User: What surface does this minibinder cover on Escherichia coli pyrimidine 5'-nucleotidase YjjG?

The target sequence is: MKWDWIFFDADETLFTFDSFTGLQRMFLDYSVTFTAEDFQDYQAVNKPLWVDYQNGAITSLQLQHGRFESWAERLNVEPGKLNEAFINAMAEICTPLPGAVSLLNAIRGNAKIGIITNGFSALQQVRLERTGLRDYFDLLVISEEVGVAKPNKKIFDYALEQAGNPDRSRVLMVGDTAESDILGGINAGLATCWLNAHHREQPEGIAPTWTVSSLHELEQLLCKH

The 93-residue starting binder is: MSFDDFLDEQDERAIEAAFREAVRLAQQGLSLEEAGVQAGREYGLRTNHFALMGMRIKKDILASLPEESRAEVQAEADELVENLVKNGYRKKE

A model of the two together, with the target as the first chain:
């Protein structure tokens, strides 16, 4: 295998991420039927908070609590309690993507494996435990713990420092989001593989080393190269 | 970043295109549920995106009705949205 390290995004790269189903599951515990209209309202609050988080204007905790401020008031509970319940619901519904386990097995023993995620630290721990996949990963880099998020070069630099400063030409970054995973990987001097399972348009100015439509296709490429 | 929690411009375009295709298919004789499922899958919509496309279809239905008639149709429109969420997205092998 050509690579010394392969880093993966987590959500919609190795694991499913279905926030609507997770919110519905969580709100059932509060006797709330969470509708598509509620989800539309949620996204109107959630999207600006993620922009602010990525720009460094707010913390991950401010994001996680802020998106639940209105619901917390309506339900007379703490925003942190809703956030905790949501994380647990997301972990409960999470499954590895098709081909993820086979791919990890094919890499193991041939290259080191890491995760670089903008997701929540609590979700990563519970999800790795529930899926039984923790032992595959030599490094877990979480934006919440580092204090910066993809595509900021600093989180990639941090990951590589923790990996022992490998030769960057022998490091591959794999992710589903071109504007964070691939752009960030390119700016950090890494080879990149864009997981484009949903046939999205390639953004102008972002040229991944590889593009695949599934993790099975990536496994085939890795065995060949 | 890989989040179902927010939409970018490509997501918004895909949802709009799927909505327009669903309307076209319904005009050709498919039920709105069949049209929405087929169109959403054609444009690669995920569960979150099906919810939002469904809300767009619901808005279109209600806007086409006199105010006094909207309450009678509300439950059927809500059921359509829920069915699109439930039945639309199919994970690939």

Advisor: It covers a helical surface that includes target F20, A36, E37, F39, Q40, K47 and W50, along with loops bearing F17, D18, H198, R200 and E201. The binder's N-terminal loop lies against target F17 and W50, its first helix meets R200 and E201, and its third helix rests on F20 and the stretch from A36 to Q40. All structures and effects on binding here are computed, and none has been checked by experiment.

User: With the starting binder as the template, meaning the best design so far, what do S2L and Q10E do?

Advisor: The pair is computed to be about neutral, so the template stays. Binder S2 only grazes the target, whereas leucine settles against target W50, Y53, Q54 and A149 in a shifted pose. In the first helix, Q10E trades packing and a hydrogen bond to the target E201 backbone for a negative charge near target E179. Salt bridges to target R200 also disappear, so gains and losses may cancel.

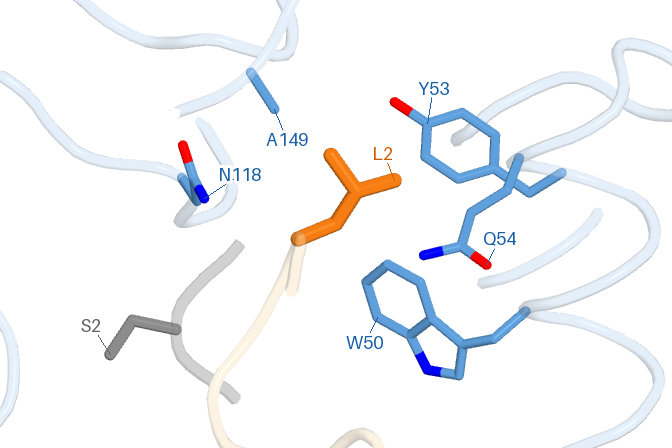
S2L is shown with target W50, Y53, Q54, N118 and A149, the old binder overlaid on the new pose, with the old side chain gray, the new one orange and target residues blue. In every panel, a dashed line is a polar contact in that particular model; the discussion ignores those that don't recur across predictions.

User: What about D5K, Q10N and M55N together?

Advisor: This candidate is probably unfavorable in the calculation, and it has no reliable pose. In the template, loop residue D5 forms a salt bridge with target R67, which lysine would be expected to repel. The other mutations shorten side chains that touch target R200 and E201, and A36 and E37, so the blame cannot be assigned.

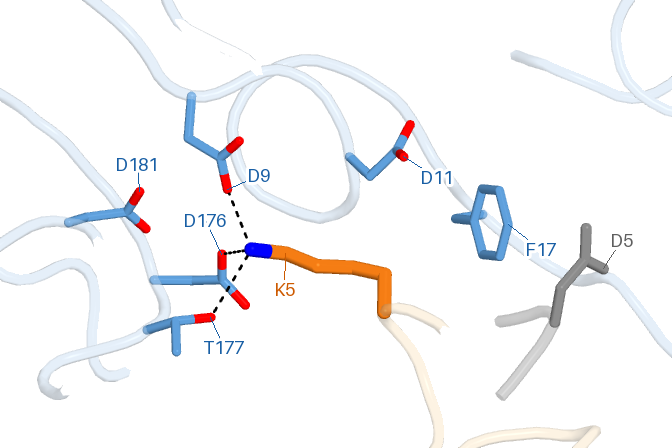
D5K is overlaid on the new pose near target D9, D11, F17 and D176.

User: How does a candidate with M1N, D11E and R46S fare?

Advisor: It is disfavored by the calculation. In the template, binder M1 touches target Q54, binder D11 pairs with target R200, and binder R46 lies against target H198. The candidate cannot be placed with confidence, leaving it unclear which change matters.

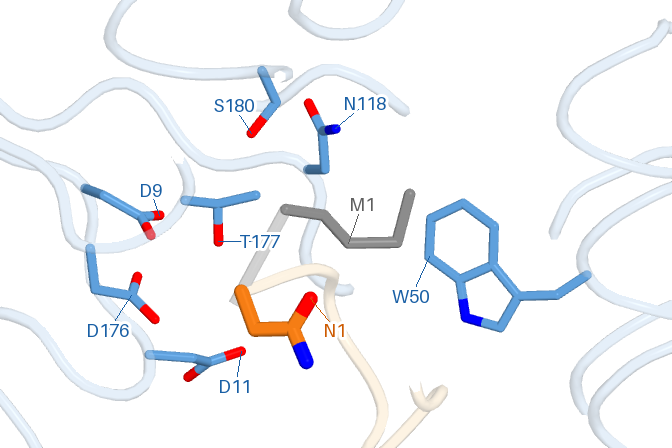
M1N appears with target D9, D11, W50, N118 and T177.

User: And F6R with A63G?

Advisor: These are expected to help, and the candidate becomes the template. In the binder's loop, F6 lies against target K47 and W50. Arginine keeps the W50 contact and adds a hydrogen bond to target Q54, although some contacts elsewhere are lost. A long side chain with a polar tip plausibly suits this mixed surface. Position 63, in the third helix, has no lasting target contact, but its contribution cannot be separated.

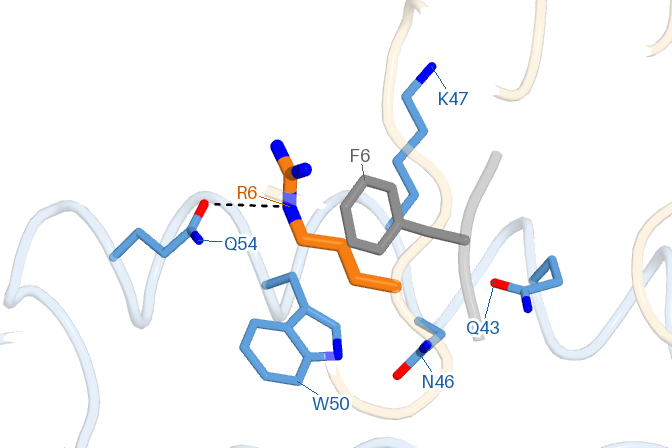
F6R is shown among target Q43, N46, K47, W50 and Q54.

User: What happens with M1D and M55K?

Advisor: They are computed to be strongly unfavorable, with no dependable pose. The template's M1 touches target A149, and its third-helix M55 rests on target A36, E37 and Q40. Both mutations put a charge in place of a nonpolar side chain, and either could disrupt that packing.

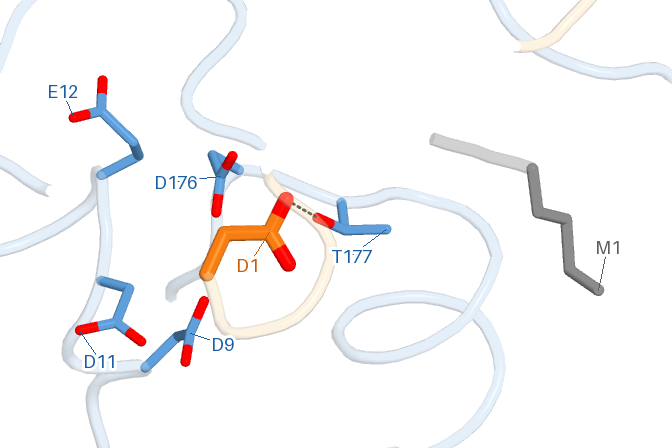
M1D is overlaid on the new pose beside target D9, D11, E12, D176 and T177.

User: What does D5L do alone?

Advisor: It is expected to hurt badly. Binder D5 hydrogen-bonds to target Y42, N46 and W50 and pairs with R67. A leucine side chain can do neither, and the binder's placement becomes uncertain. Together with the earlier lysine candidate, this suggests that the site prefers a small, acidic hydrogen-bond acceptor.

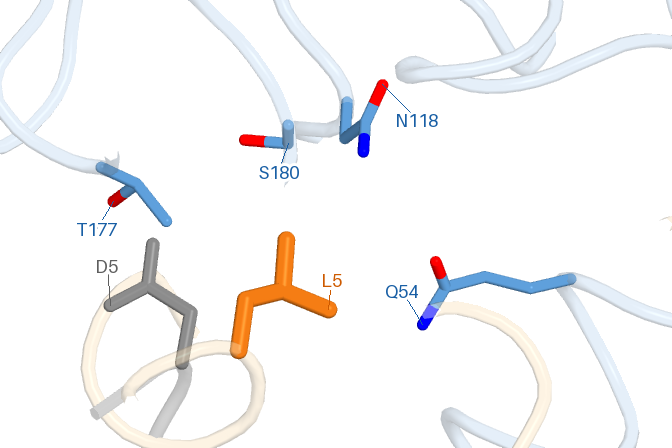
D5L is overlaid on the new pose with target Q54, N118, T177 and S180.

User: And M55I?

Advisor: The calculation disfavors it. Isoleucine still touches target A36 and Q40 but no longer E37. The pose moves, separating binder R6 from target W50 and binder T47 from target D18, despite new contacts at the N-terminus. Methionine's flexible reach may fit this helical surface better than a branched side chain does.

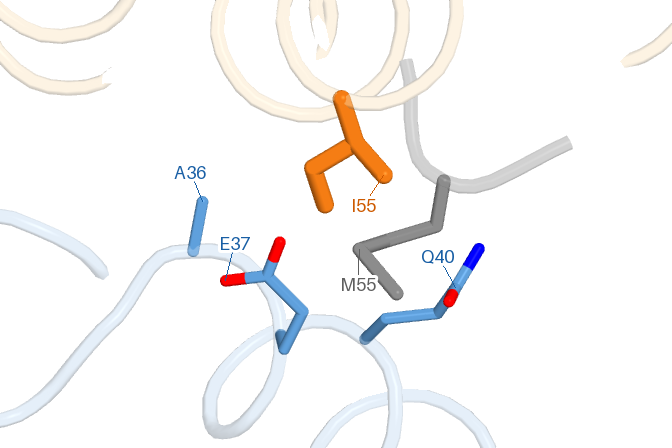
M55I is shown against target A36, E37 and Q40.

User: What about M1V by itself?

Advisor: It is computed to be highly unfavorable. The template's terminal methionine rests on target A149, while the valine candidate has no trustworthy pose. Side-chain length or shape may matter, but that modest contact hardly explains so large an effect.

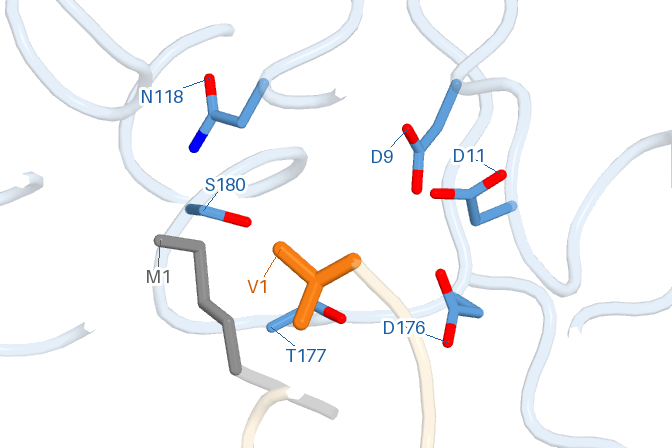
M1V is overlaid on the new pose near target D9, D11, N118 and T177.

User: How do Q38R, Q74E and E79R compare?

Advisor: They are slightly favored by the calculation and pass into the template. Binder position 38 is in the second helix, and 74 and 79 are in the fourth, with no stable target contact before or after. Elsewhere, binder R46 gains packing with target H198 and binder K91 a hydrogen bond to target T95, while binder Y89 loses one to target E12. The benefit may be indirect.

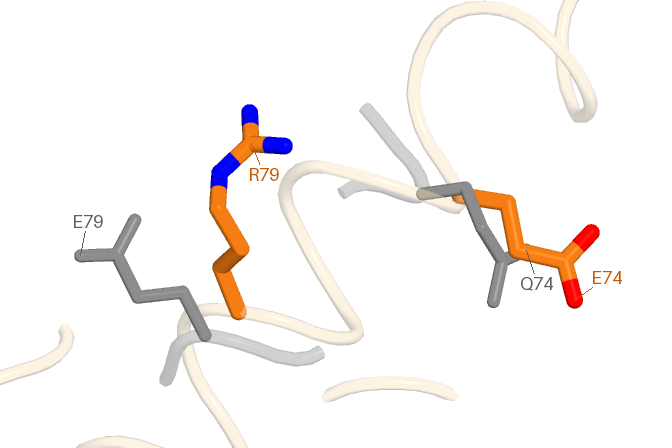
Q74E and E79R are shown with no target residue close enough to draw.

User: What does G44Y do?

Advisor: This mutation is expected to hurt greatly. Binder G44 sits in a loop that skims target H198 and R200, and with tyrosine there is no convincing pose. The ring may lack room, or the loop may need backbone angles that glycine adopts most easily.

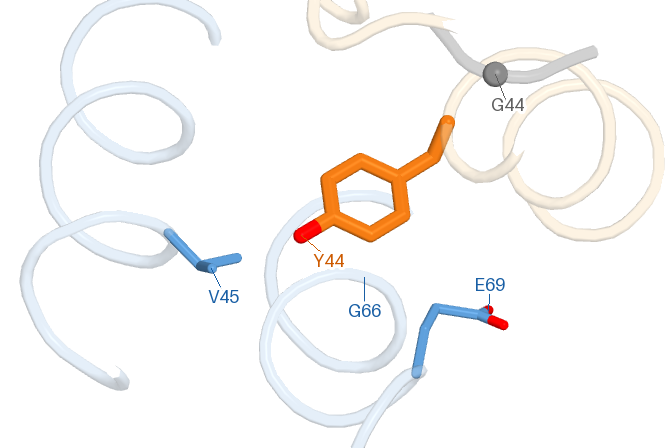
G44Y is overlaid on the new pose with target V45, G66 and E69.

User: And M1N combined with D11Q?

Advisor: The calculation strongly disfavors the pair and gives no reliable placement. M1 has no persistent contact in this template, but binder D11 forms a salt bridge with target R200 that neutral glutamine cannot retain. That loss is a plausible cause, although M1V shows that position 1 can be sensitive too.

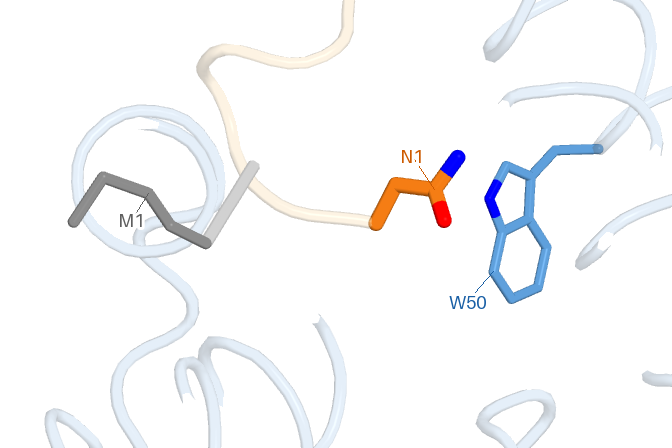
M1N is overlaid on the new pose beside target W50.

User: What if M1V, S2L and F3A come together?

Advisor: The combination is computed to be unfavorable. These loop positions hardly engage the target in the template. Now V1 meets target W50, Q54 and N118, L2 meets target T177, and A3 meets target D11. However, the pose shifts, binder D5 loses contacts with target S19 and Q43, and binder R6 leaves target W50 for the like-charged R200. The new packing seems to cost more useful interactions.

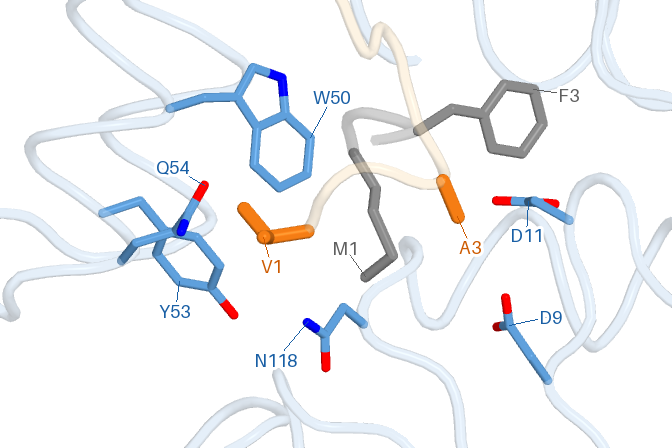
M1V and F3A are overlaid on the new pose with target D11, W50, Q54 and N118.

User: How does T47Y fare?

Advisor: It is heavily disfavored by the calculation. Binder T47, in the third helix, sits against target D18, and the tyrosine candidate has no well-defined pose. A large ring probably crowds a spot that accommodates threonine.

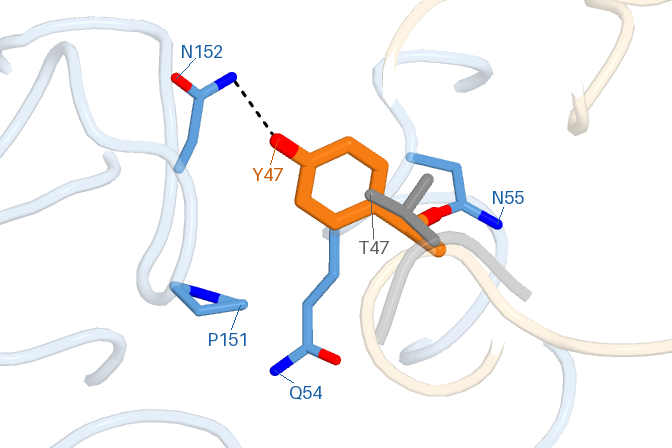
T47Y is overlaid on the new pose near target Q54, N55, P151 and N152.

User: What about M53F?

Advisor: It is computed to be favorable and joins the template. Neither side chain at this third-helix position keeps contact with the target, yet the pose adjusts. Binder D8 gains a salt bridge with target R200, Q10 packs against target E201, and D5 gains a backbone hydrogen bond with target N46, while some other contacts lapse. Phenylalanine may alter the binder's own packing and thereby its fit.

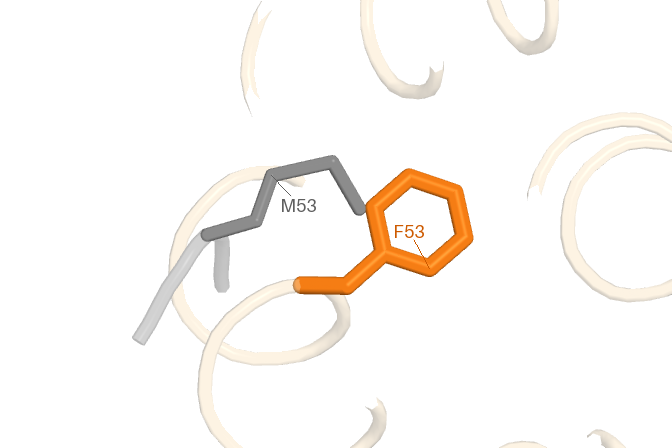
M53F is shown with no target residue within drawing range.

User: And K86E?

Advisor: This charge reversal is expected to help, so it is kept. Neither residue at this fourth-helix position steadily touches the target. Elsewhere, binder D5 gains a hydrogen bond to target S19, binder R6 reaches target K47, and binder R46 no longer sits near the like-charged target R200, though some backbone hydrogen bonds are lost. An altered charge balance may contribute, but the contacts give no direct explanation.

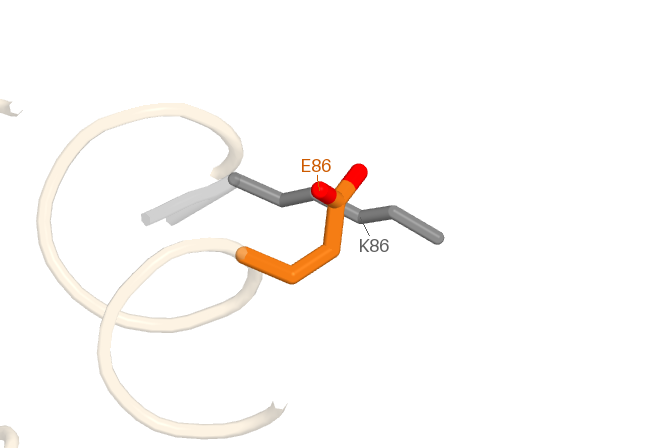
K86E is shown without target residues, as none is nearby.

User: What does R6W do?

Advisor: The calculation disfavors it sharply, and the template stands. Binder R6 lies along target K47 and W50 and hydrogen-bonds to Q54, whereas tryptophan yields no credible pose. Since the candidate that replaces F6 is favored, a flexible side chain with a polar tip may suit this site better than an aromatic ring.

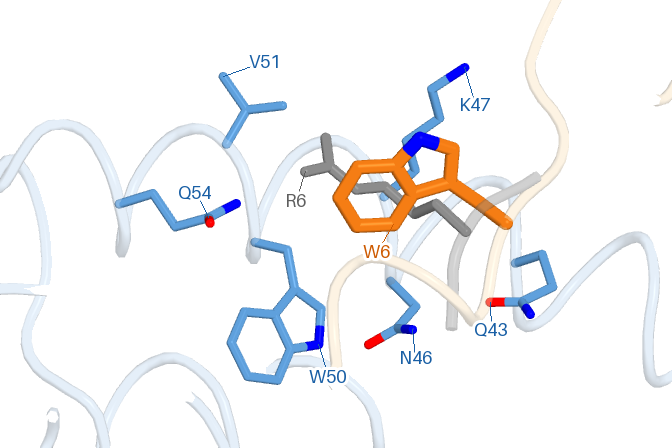
R6W is shown among target Q43, N46, K47, W50, V51 and Q54.

User: Which design comes out best overall?

Advisor: The one carrying F6R, Q38R, M53F, A63G, Q74E, E79R and K86E, which is computed to be far more favorable than the start.

Its sequence is: MSFDDRLDEQDERAIEAAFREAVRLAQQGLSLEEAGVRAGREYGLRTNHFALFGMRIKKDILGSLPEESRAEVEAEADRLVENLVENGYRKKE

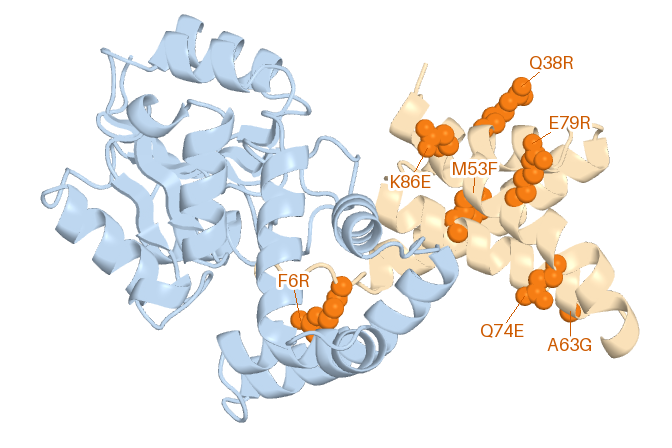
The final complex is shown with the target pale blue, the binder pale orange and the side chains that differ from the start as orange spheres.

User: So what does this target want from a binder?

Advisor: In the binder's N-terminal loop, the predictions favor aspartate at 5, hydrogen-bonding to target S19, Y42 and N46, and arginine at 6, spanning target K47, W50 and Q54. Binder F3 adds packing against target F17, G119 and L123. Acidic binder residues 8 and 11 pair with target R200, and binder Q10 bonds to the target E201 backbone, although no mutation isolates these roles.

In the third helix, they favor compact threonine at 47 against target D18 and F20, and flexible methionine at 55 across target A36, E37 and Q40. Binder N48, A51 and L52 fill out that patch, and K58 pairs with target E37. Away from the interface, they favor phenylalanine at 53 and glutamate at 86.

They argue against bulky rings at binder positions 6, 44 and 47, removing the acid at 5, branching at 55, and replacing M1. Added packing is not expected to help when it displaces the interactions around it.